# Side-chain replacements in a minibinder against a bacterial four helix bundle protein

The target is a bacterial four helix bundle protein.

Target sequence: MATESPCTTQPCINRLVRKCSVRAARIRFLPRAFPAYRWGVSAYEDLDAFKACHELTLAVHRVAEKLEERDTTLSGYLWAAALCASSRIARGSGFRNRRMFAACVDRTLAALAEISYYLEMGYAMGLISKEERQELESLGGRALFYSMKLVMSLAGGSPNEPA

Starting binder sequence: NAAFLKVLLARNKLQSILNEIEQAVKDSGGDSSESIKKRIAQMKKDVKEMDEFLEERMEEEEEEEEEEE

All structures and binding outcomes described here are computed predictions rather than experimental measurements.

## Step 1: M43L

With M43L, in the binder's second helix, predicted binding is improved. Met43 rests against target Ser138, whereas Leu43 only grazes it, so added contact does not explain the gain. Leucine's less flexible side chain may simply fit this position better. The variant becomes the baseline.

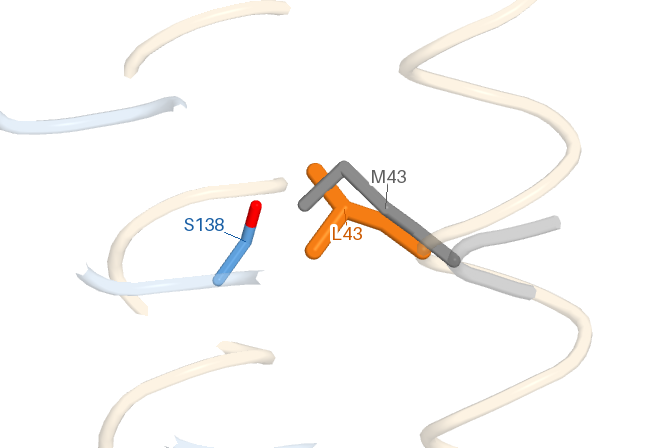
M43L beside target Ser138, with the old side chain in gray, the new one in orange and target residues in blue. Dashes in these pictures mark polar contacts in a single prediction; a bond that most other predictions lack is treated as absent in the text.

## Step 2: K13Y

K13Y, in the first helix, is expected to give a much weaker binder. Lys13 forms a salt bridge with target Glu137 and a hydrogen bond with target Ser116. The variant cannot be placed reliably, plausibly because tyrosine brings bulk without the complementary charge. Lys13 stays.

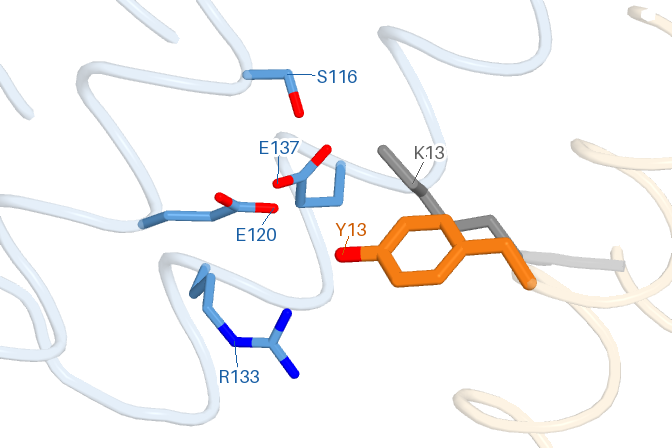
K13Y laid onto the baseline pose, with target Ser116, Glu120, Arg133 and Glu137.

## Step 3: L14F

The modelled interaction gets weaker with L14F. Leu14, in the first helix, lies against target Ser138, and the phenylalanine variant has no dependable binding geometry. A rigid ring may be too large so close to the target helix. Leucine is retained.

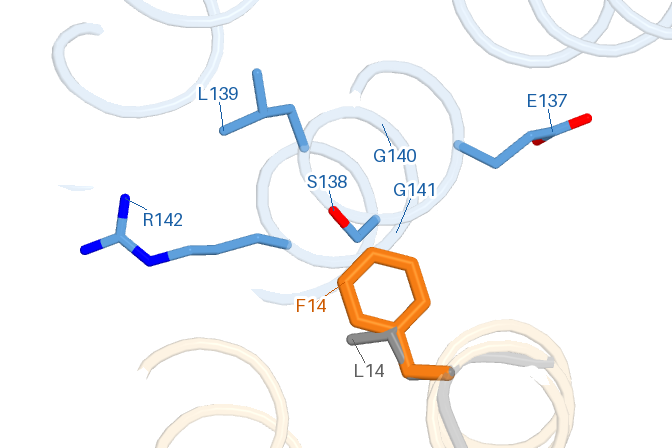
L14F superimposed on the baseline pose, with target residues Glu137 through Arg142.

## Step 4: A10Y

A10Y greatly reduces predicted binding. Ala10, in the first helix, sits just within reach of target Gly141 and Leu144. Glycine lets a neighbouring helix approach closely, and tyrosine probably obstructs that approach, although the variant's placement is too uncertain to show this. The baseline keeps alanine.

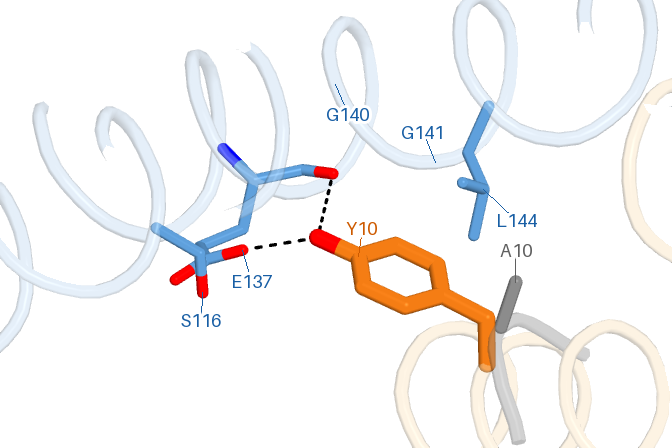
A10Y with target Ser116, Glu137, Gly140, Gly141 and Leu144.

## Step 5: Q42Y

With Q42Y, the modelled interaction gets much weaker, and the replacement is dropped. Gln42, in the second helix, makes only marginal contact with target Arg142, yet the variant has no well-defined position on the target. The loss of so light a contact does not explain the result.

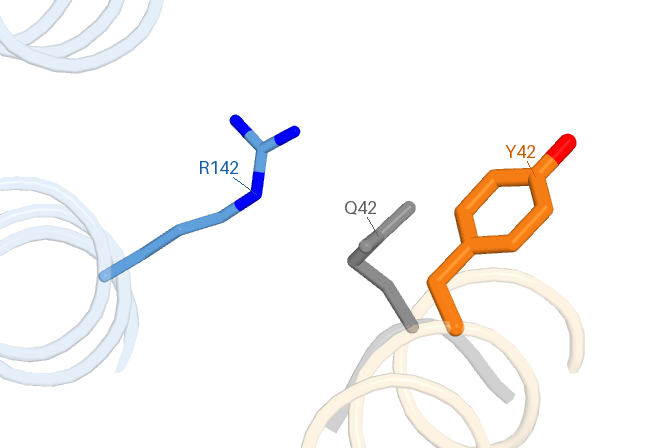
Q42Y laid onto the baseline pose near target Arg142.

## Step 6: K13R/E49Y/R57F

The K13R/E49Y/R57F variant is expected to be a far weaker binder and is set aside. In the baseline, Lys13 engages target Ser116 and Glu137, Glu49 touches target Phe145 and hydrogen-bonds to Tyr146, and Arg57 lies against target Met152. Arginine preserves the charge at position 13, but with no trustworthy arrangement of the complex, the loss cannot be assigned to any one replacement.

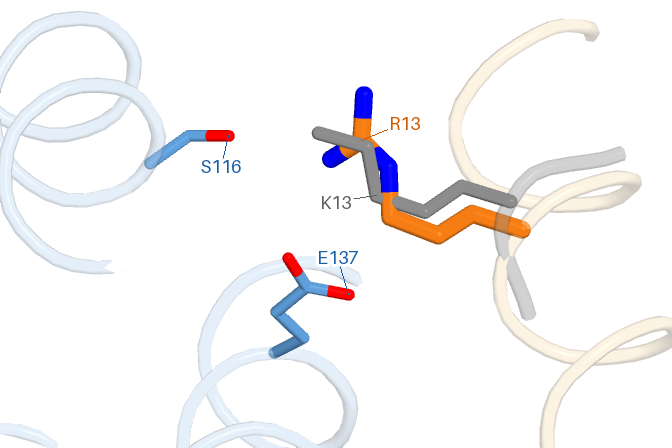
K13R with target Ser116 and Glu137.

## Step 7: M50L

Predicted binding falls sharply with M50L. Met50, in the second helix, meets the ring of target Phe145, while the leucine variant docks unreliably. Both residues are hydrophobic, which suggests that methionine's longer, unbranched shape matters here. Met50 is kept.

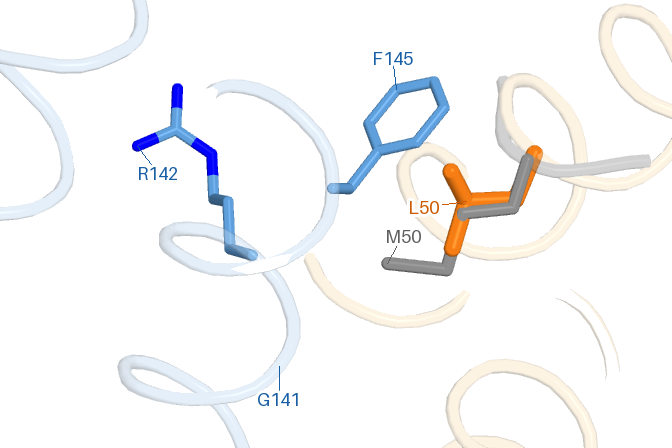
M50L superimposed on the baseline pose, with target Gly141, Arg142 and Phe145.

## Step 8: D46Q/E49K/M50L

D46Q/E49K/M50L makes the modelled interaction much weaker and leaves the binding geometry uncertain. It removes the charge that pairs Asp46 with target Arg142, reverses that of Glu49 beside target Tyr146, and alters the contact with target Phe145. Since M50L alone causes a large loss, this step says little about the other two replacements. None is adopted.

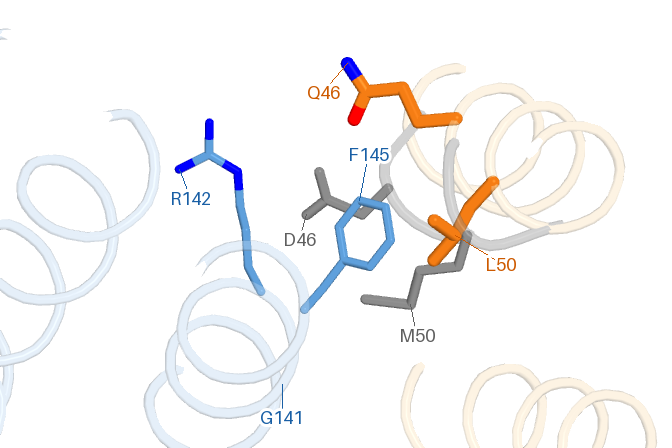
D46Q and M50L laid onto the baseline pose, with target Gly141, Arg142 and Phe145.

## Step 9: F4I/K6I/L54I

F4I/K6I/L54I is expected to yield a much stronger binder. In the first helix, Lys6 touches target Met148, whereas Ile6 reaches Leu144 as well, and binder Ala3 gains contact with Met148. Positions 4 and 54 have no persistent target contact before or after.

Placing an uncharged, hydrophobic side chain against this nonpolar patch is a plausible source of the gain, but K6I is not tested alone. All three replacements enter the baseline.

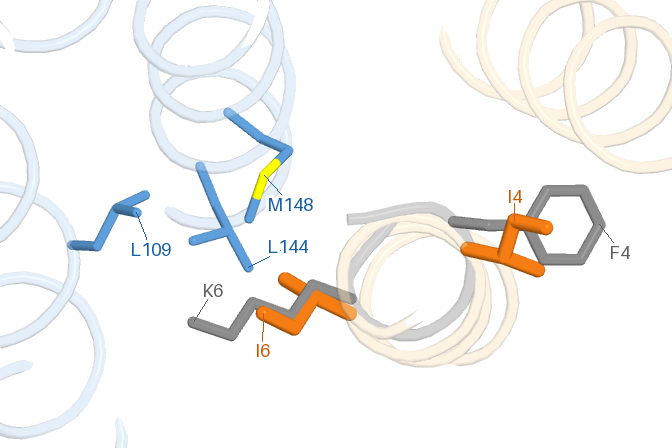
K6I and F4I with target Leu109, Leu144 and Met148.

## Step 10: L14N

With L14N, predicted binding is reduced. Leu14 now covers target Ser138 and Gly141. Asn14 still touches Ser138 and hydrogen-bonds to its backbone, but loses Gly141. Binder Ala10 settles against Gly141, and Ile17 and Leu43 against Ser138. These additions apparently do not repay the cost of burying a polar amide in place of leucine, so Leu14 remains.

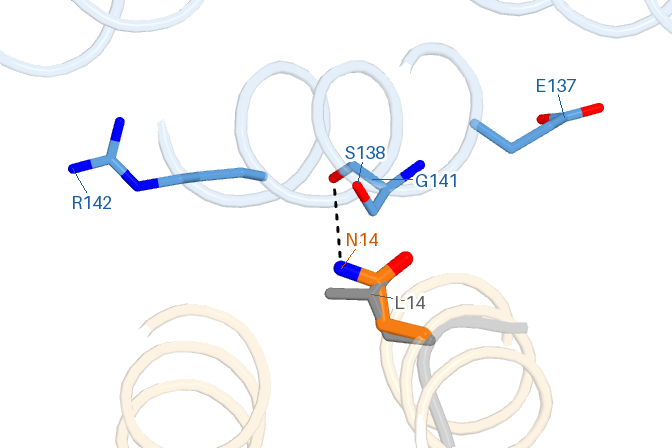
L14N with target Glu137, Ser138, Gly141 and Arg142.

## Step 11: Q42N/L43R/E49Q

The modelled interaction gets far weaker with Q42N/L43R/E49Q, all in the second helix. Gln42 and Leu43 only brush target Arg142 and Ser138, respectively, while Glu49 contacts target Phe145 and Tyr146. No reliable complex emerges. Adding a positive charge and removing a negative one near target Arg142 may be unfavorable, though the effects are not separated. The baseline is unchanged.

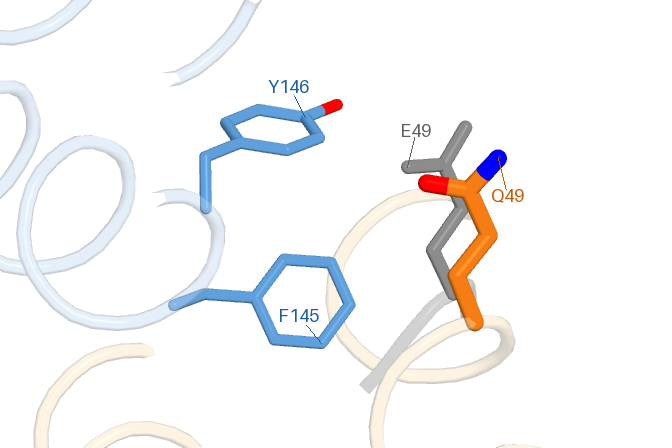
E49Q with target Phe145 and Tyr146.

## Step 12: R57F

R57F on its own leaves predicted binding essentially unchanged. Arg57 and Phe57 both lean on target Met152, suggesting that arginine's aliphatic stem serves about as well as a ring. This hints that the other replacements drive the loss in step 6, although the baseline differs. Arg57 stays.

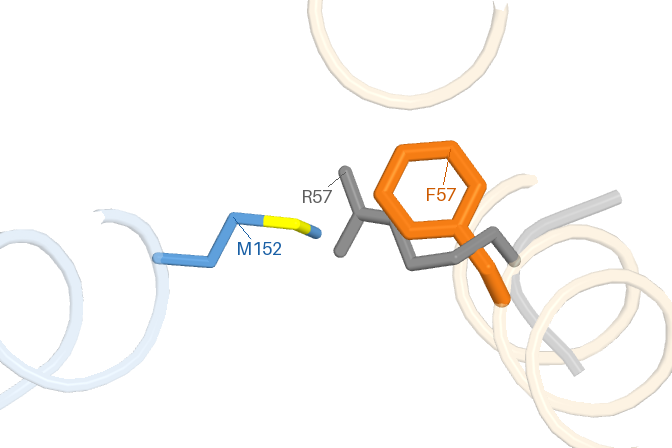
R57F beside target Met152.

## Step 13: D46Q

D46Q alone is expected to make a much weaker binder. Asp46, in the second helix, lies against target Arg142 and forms a salt bridge with it. Glutamine is longer and neutral, and the variant's placement becomes uncertain, consistent with the charge pair anchoring this helix. Aspartate is retained.

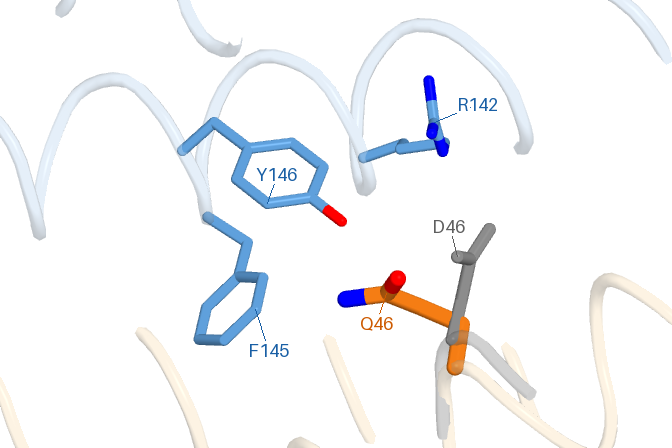
D46Q laid onto the baseline pose, with target Arg142, Phe145 and Tyr146.

## Step 14: F53V

The modelled interaction stays about the same with F53V. Phe53, in the second helix, spans target Phe145, Lys149 and Met152, while the smaller valine no longer reaches Met152. New contacts of binder Ala10 with target Gly141 and binder Ile17 with target Ser138 may compensate. The ring appears dispensable, but without a gain Phe53 is kept.

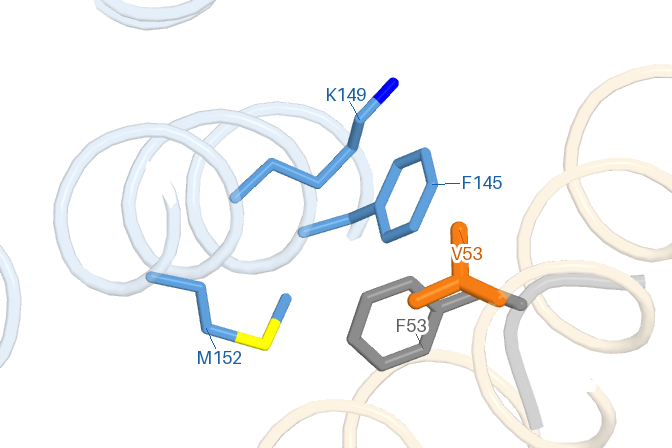
F53V with target Phe145, Lys149 and Met152.

## Step 15: Q42Y

On the current baseline, Q42Y reduces predicted binding, though less severely than in step 5. Tyr42 makes no lasting contact with the target, giving up glutamine's light touch on target Arg142. The ring offers no visible benefit, but the contacts leave the penalty largely unexplained. Gln42 remains.

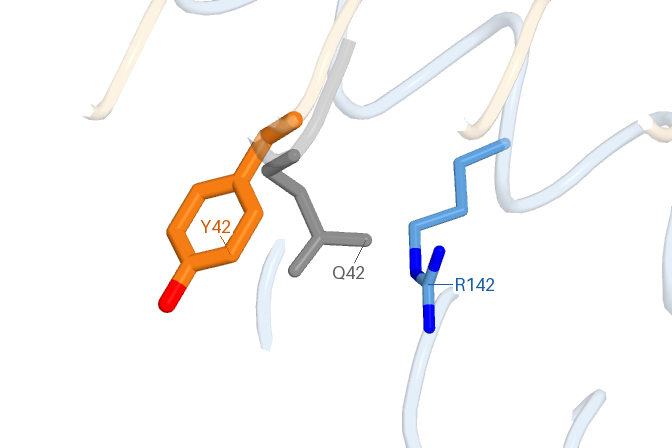
Q42Y near target Arg142.

## Step 16: A10Q/E20K/M50V

A10Q/E20K/M50V greatly weakens the modelled interaction and is discarded. It enlarges Ala10 opposite target Gly141 and Leu144 and shortens Met50 opposite target Phe145. It also reverses the charge of first-helix Glu20, which forms a salt bridge with target Arg133 and a hydrogen bond with Gln134. Any of these could account for the poorly defined complex.

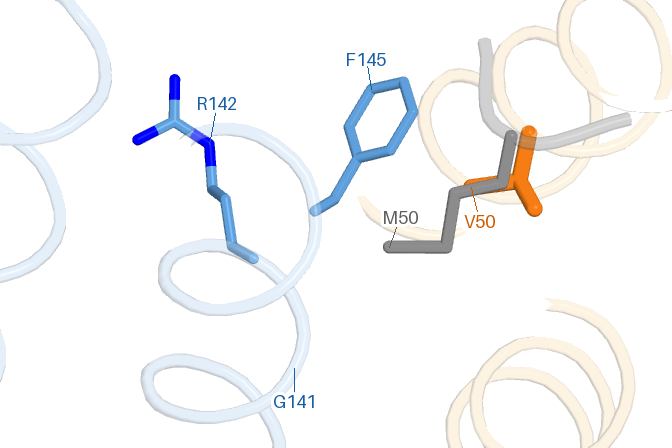
M50V superimposed on the baseline pose, with target Gly141, Arg142 and Phe145.

## Step 17: A3V/L14K/E20K

With A3V/L14K/E20K, all in the first helix, predicted binding is greatly reduced. Ala3 nestles against target Met148 and Met152, Leu14 covers target Ser138 and Gly141, and Glu20 pairs with target Arg133. The variant cannot be positioned with confidence. Burial of Lys14 and repulsion between Lys20 and the target arginine are possible causes, neither isolated. The baseline stands.

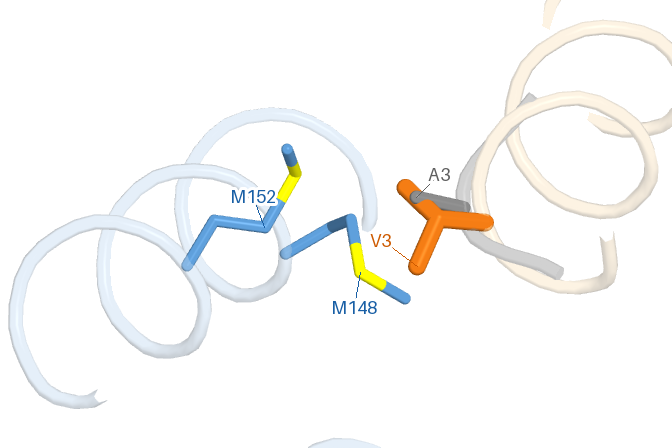
A3V laid onto the baseline pose, with target Met148 and Met152.

## Step 18: V7L

The V7L variant is expected to be a stronger binder. Val7, in the first helix, contacts target Phe145 and Met148, and the longer leucine extends to Met152 as well. Binder Leu9 now meets target Leu144, and binder Ala10 meets target Gly141 and Phe145. Binder Glu49 loses its contact with Phe145 and its hydrogen bond to Tyr146, so fuller hydrophobic packing appears to outweigh that loss. V7L is carried forward.

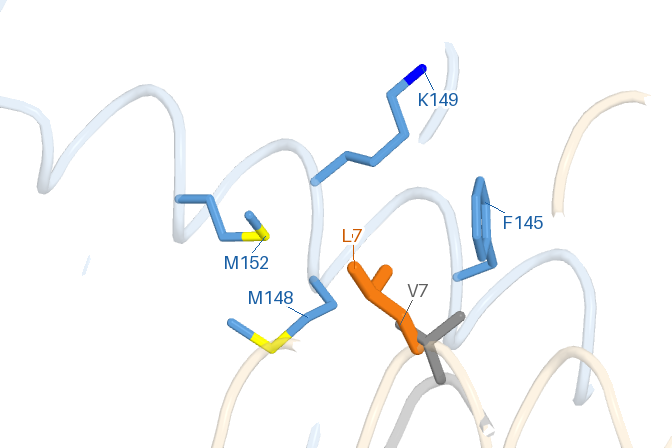
V7L with target Phe145, Met148, Lys149 and Met152.

## The final design

The best design is that of step 18, which carries F4I/K6I/V7L/M43L/L54I. It is expected to be a much stronger binder than the starting design, and its interface is modelled with confidence.

Final binder sequence: NAAILILLLARNKLQSILNEIEQAVKDSGGDSSESIKKRIAQLKKDVKEMDEFIEERMEEEEEEEEEEE

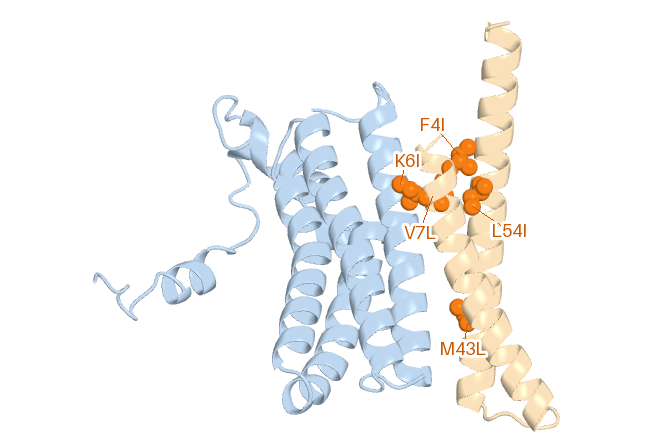
The final complex, with the target in pale blue, the binder in pale orange and side chains that differ from the start as orange spheres.

## What the target wants from a binder

The predictions favor hydrophobic coverage of target Leu144, Phe145, Met148 and Met152. Binder Ala3, Ile6, Leu7 and Leu9 supply it from the first helix, and Met50, Phe53 and Ile54 from the second. Shape matters at position 7, where leucine is preferred to valine, and at position 50, where methionine is preferred to leucine. Positions 53 and 57 are more tolerant, accepting valine and phenylalanine, respectively.

Near the small target residues Ser138 and Gly141, the models favor a close, nonpolar fit, with alanine at binder position 10 and leucine at 14 and 43. Further along, they favor complementary charges: binder Lys13 with target Glu137, and binder Asp46 with target Arg142. Binder Glu20 also pairs with target Arg133, though it is never replaced alone.

The predictions argue against aromatic rings at binder positions 10, 13, 14 and 42, a polar side chain at 14, and removal of the charge at 13 or 46.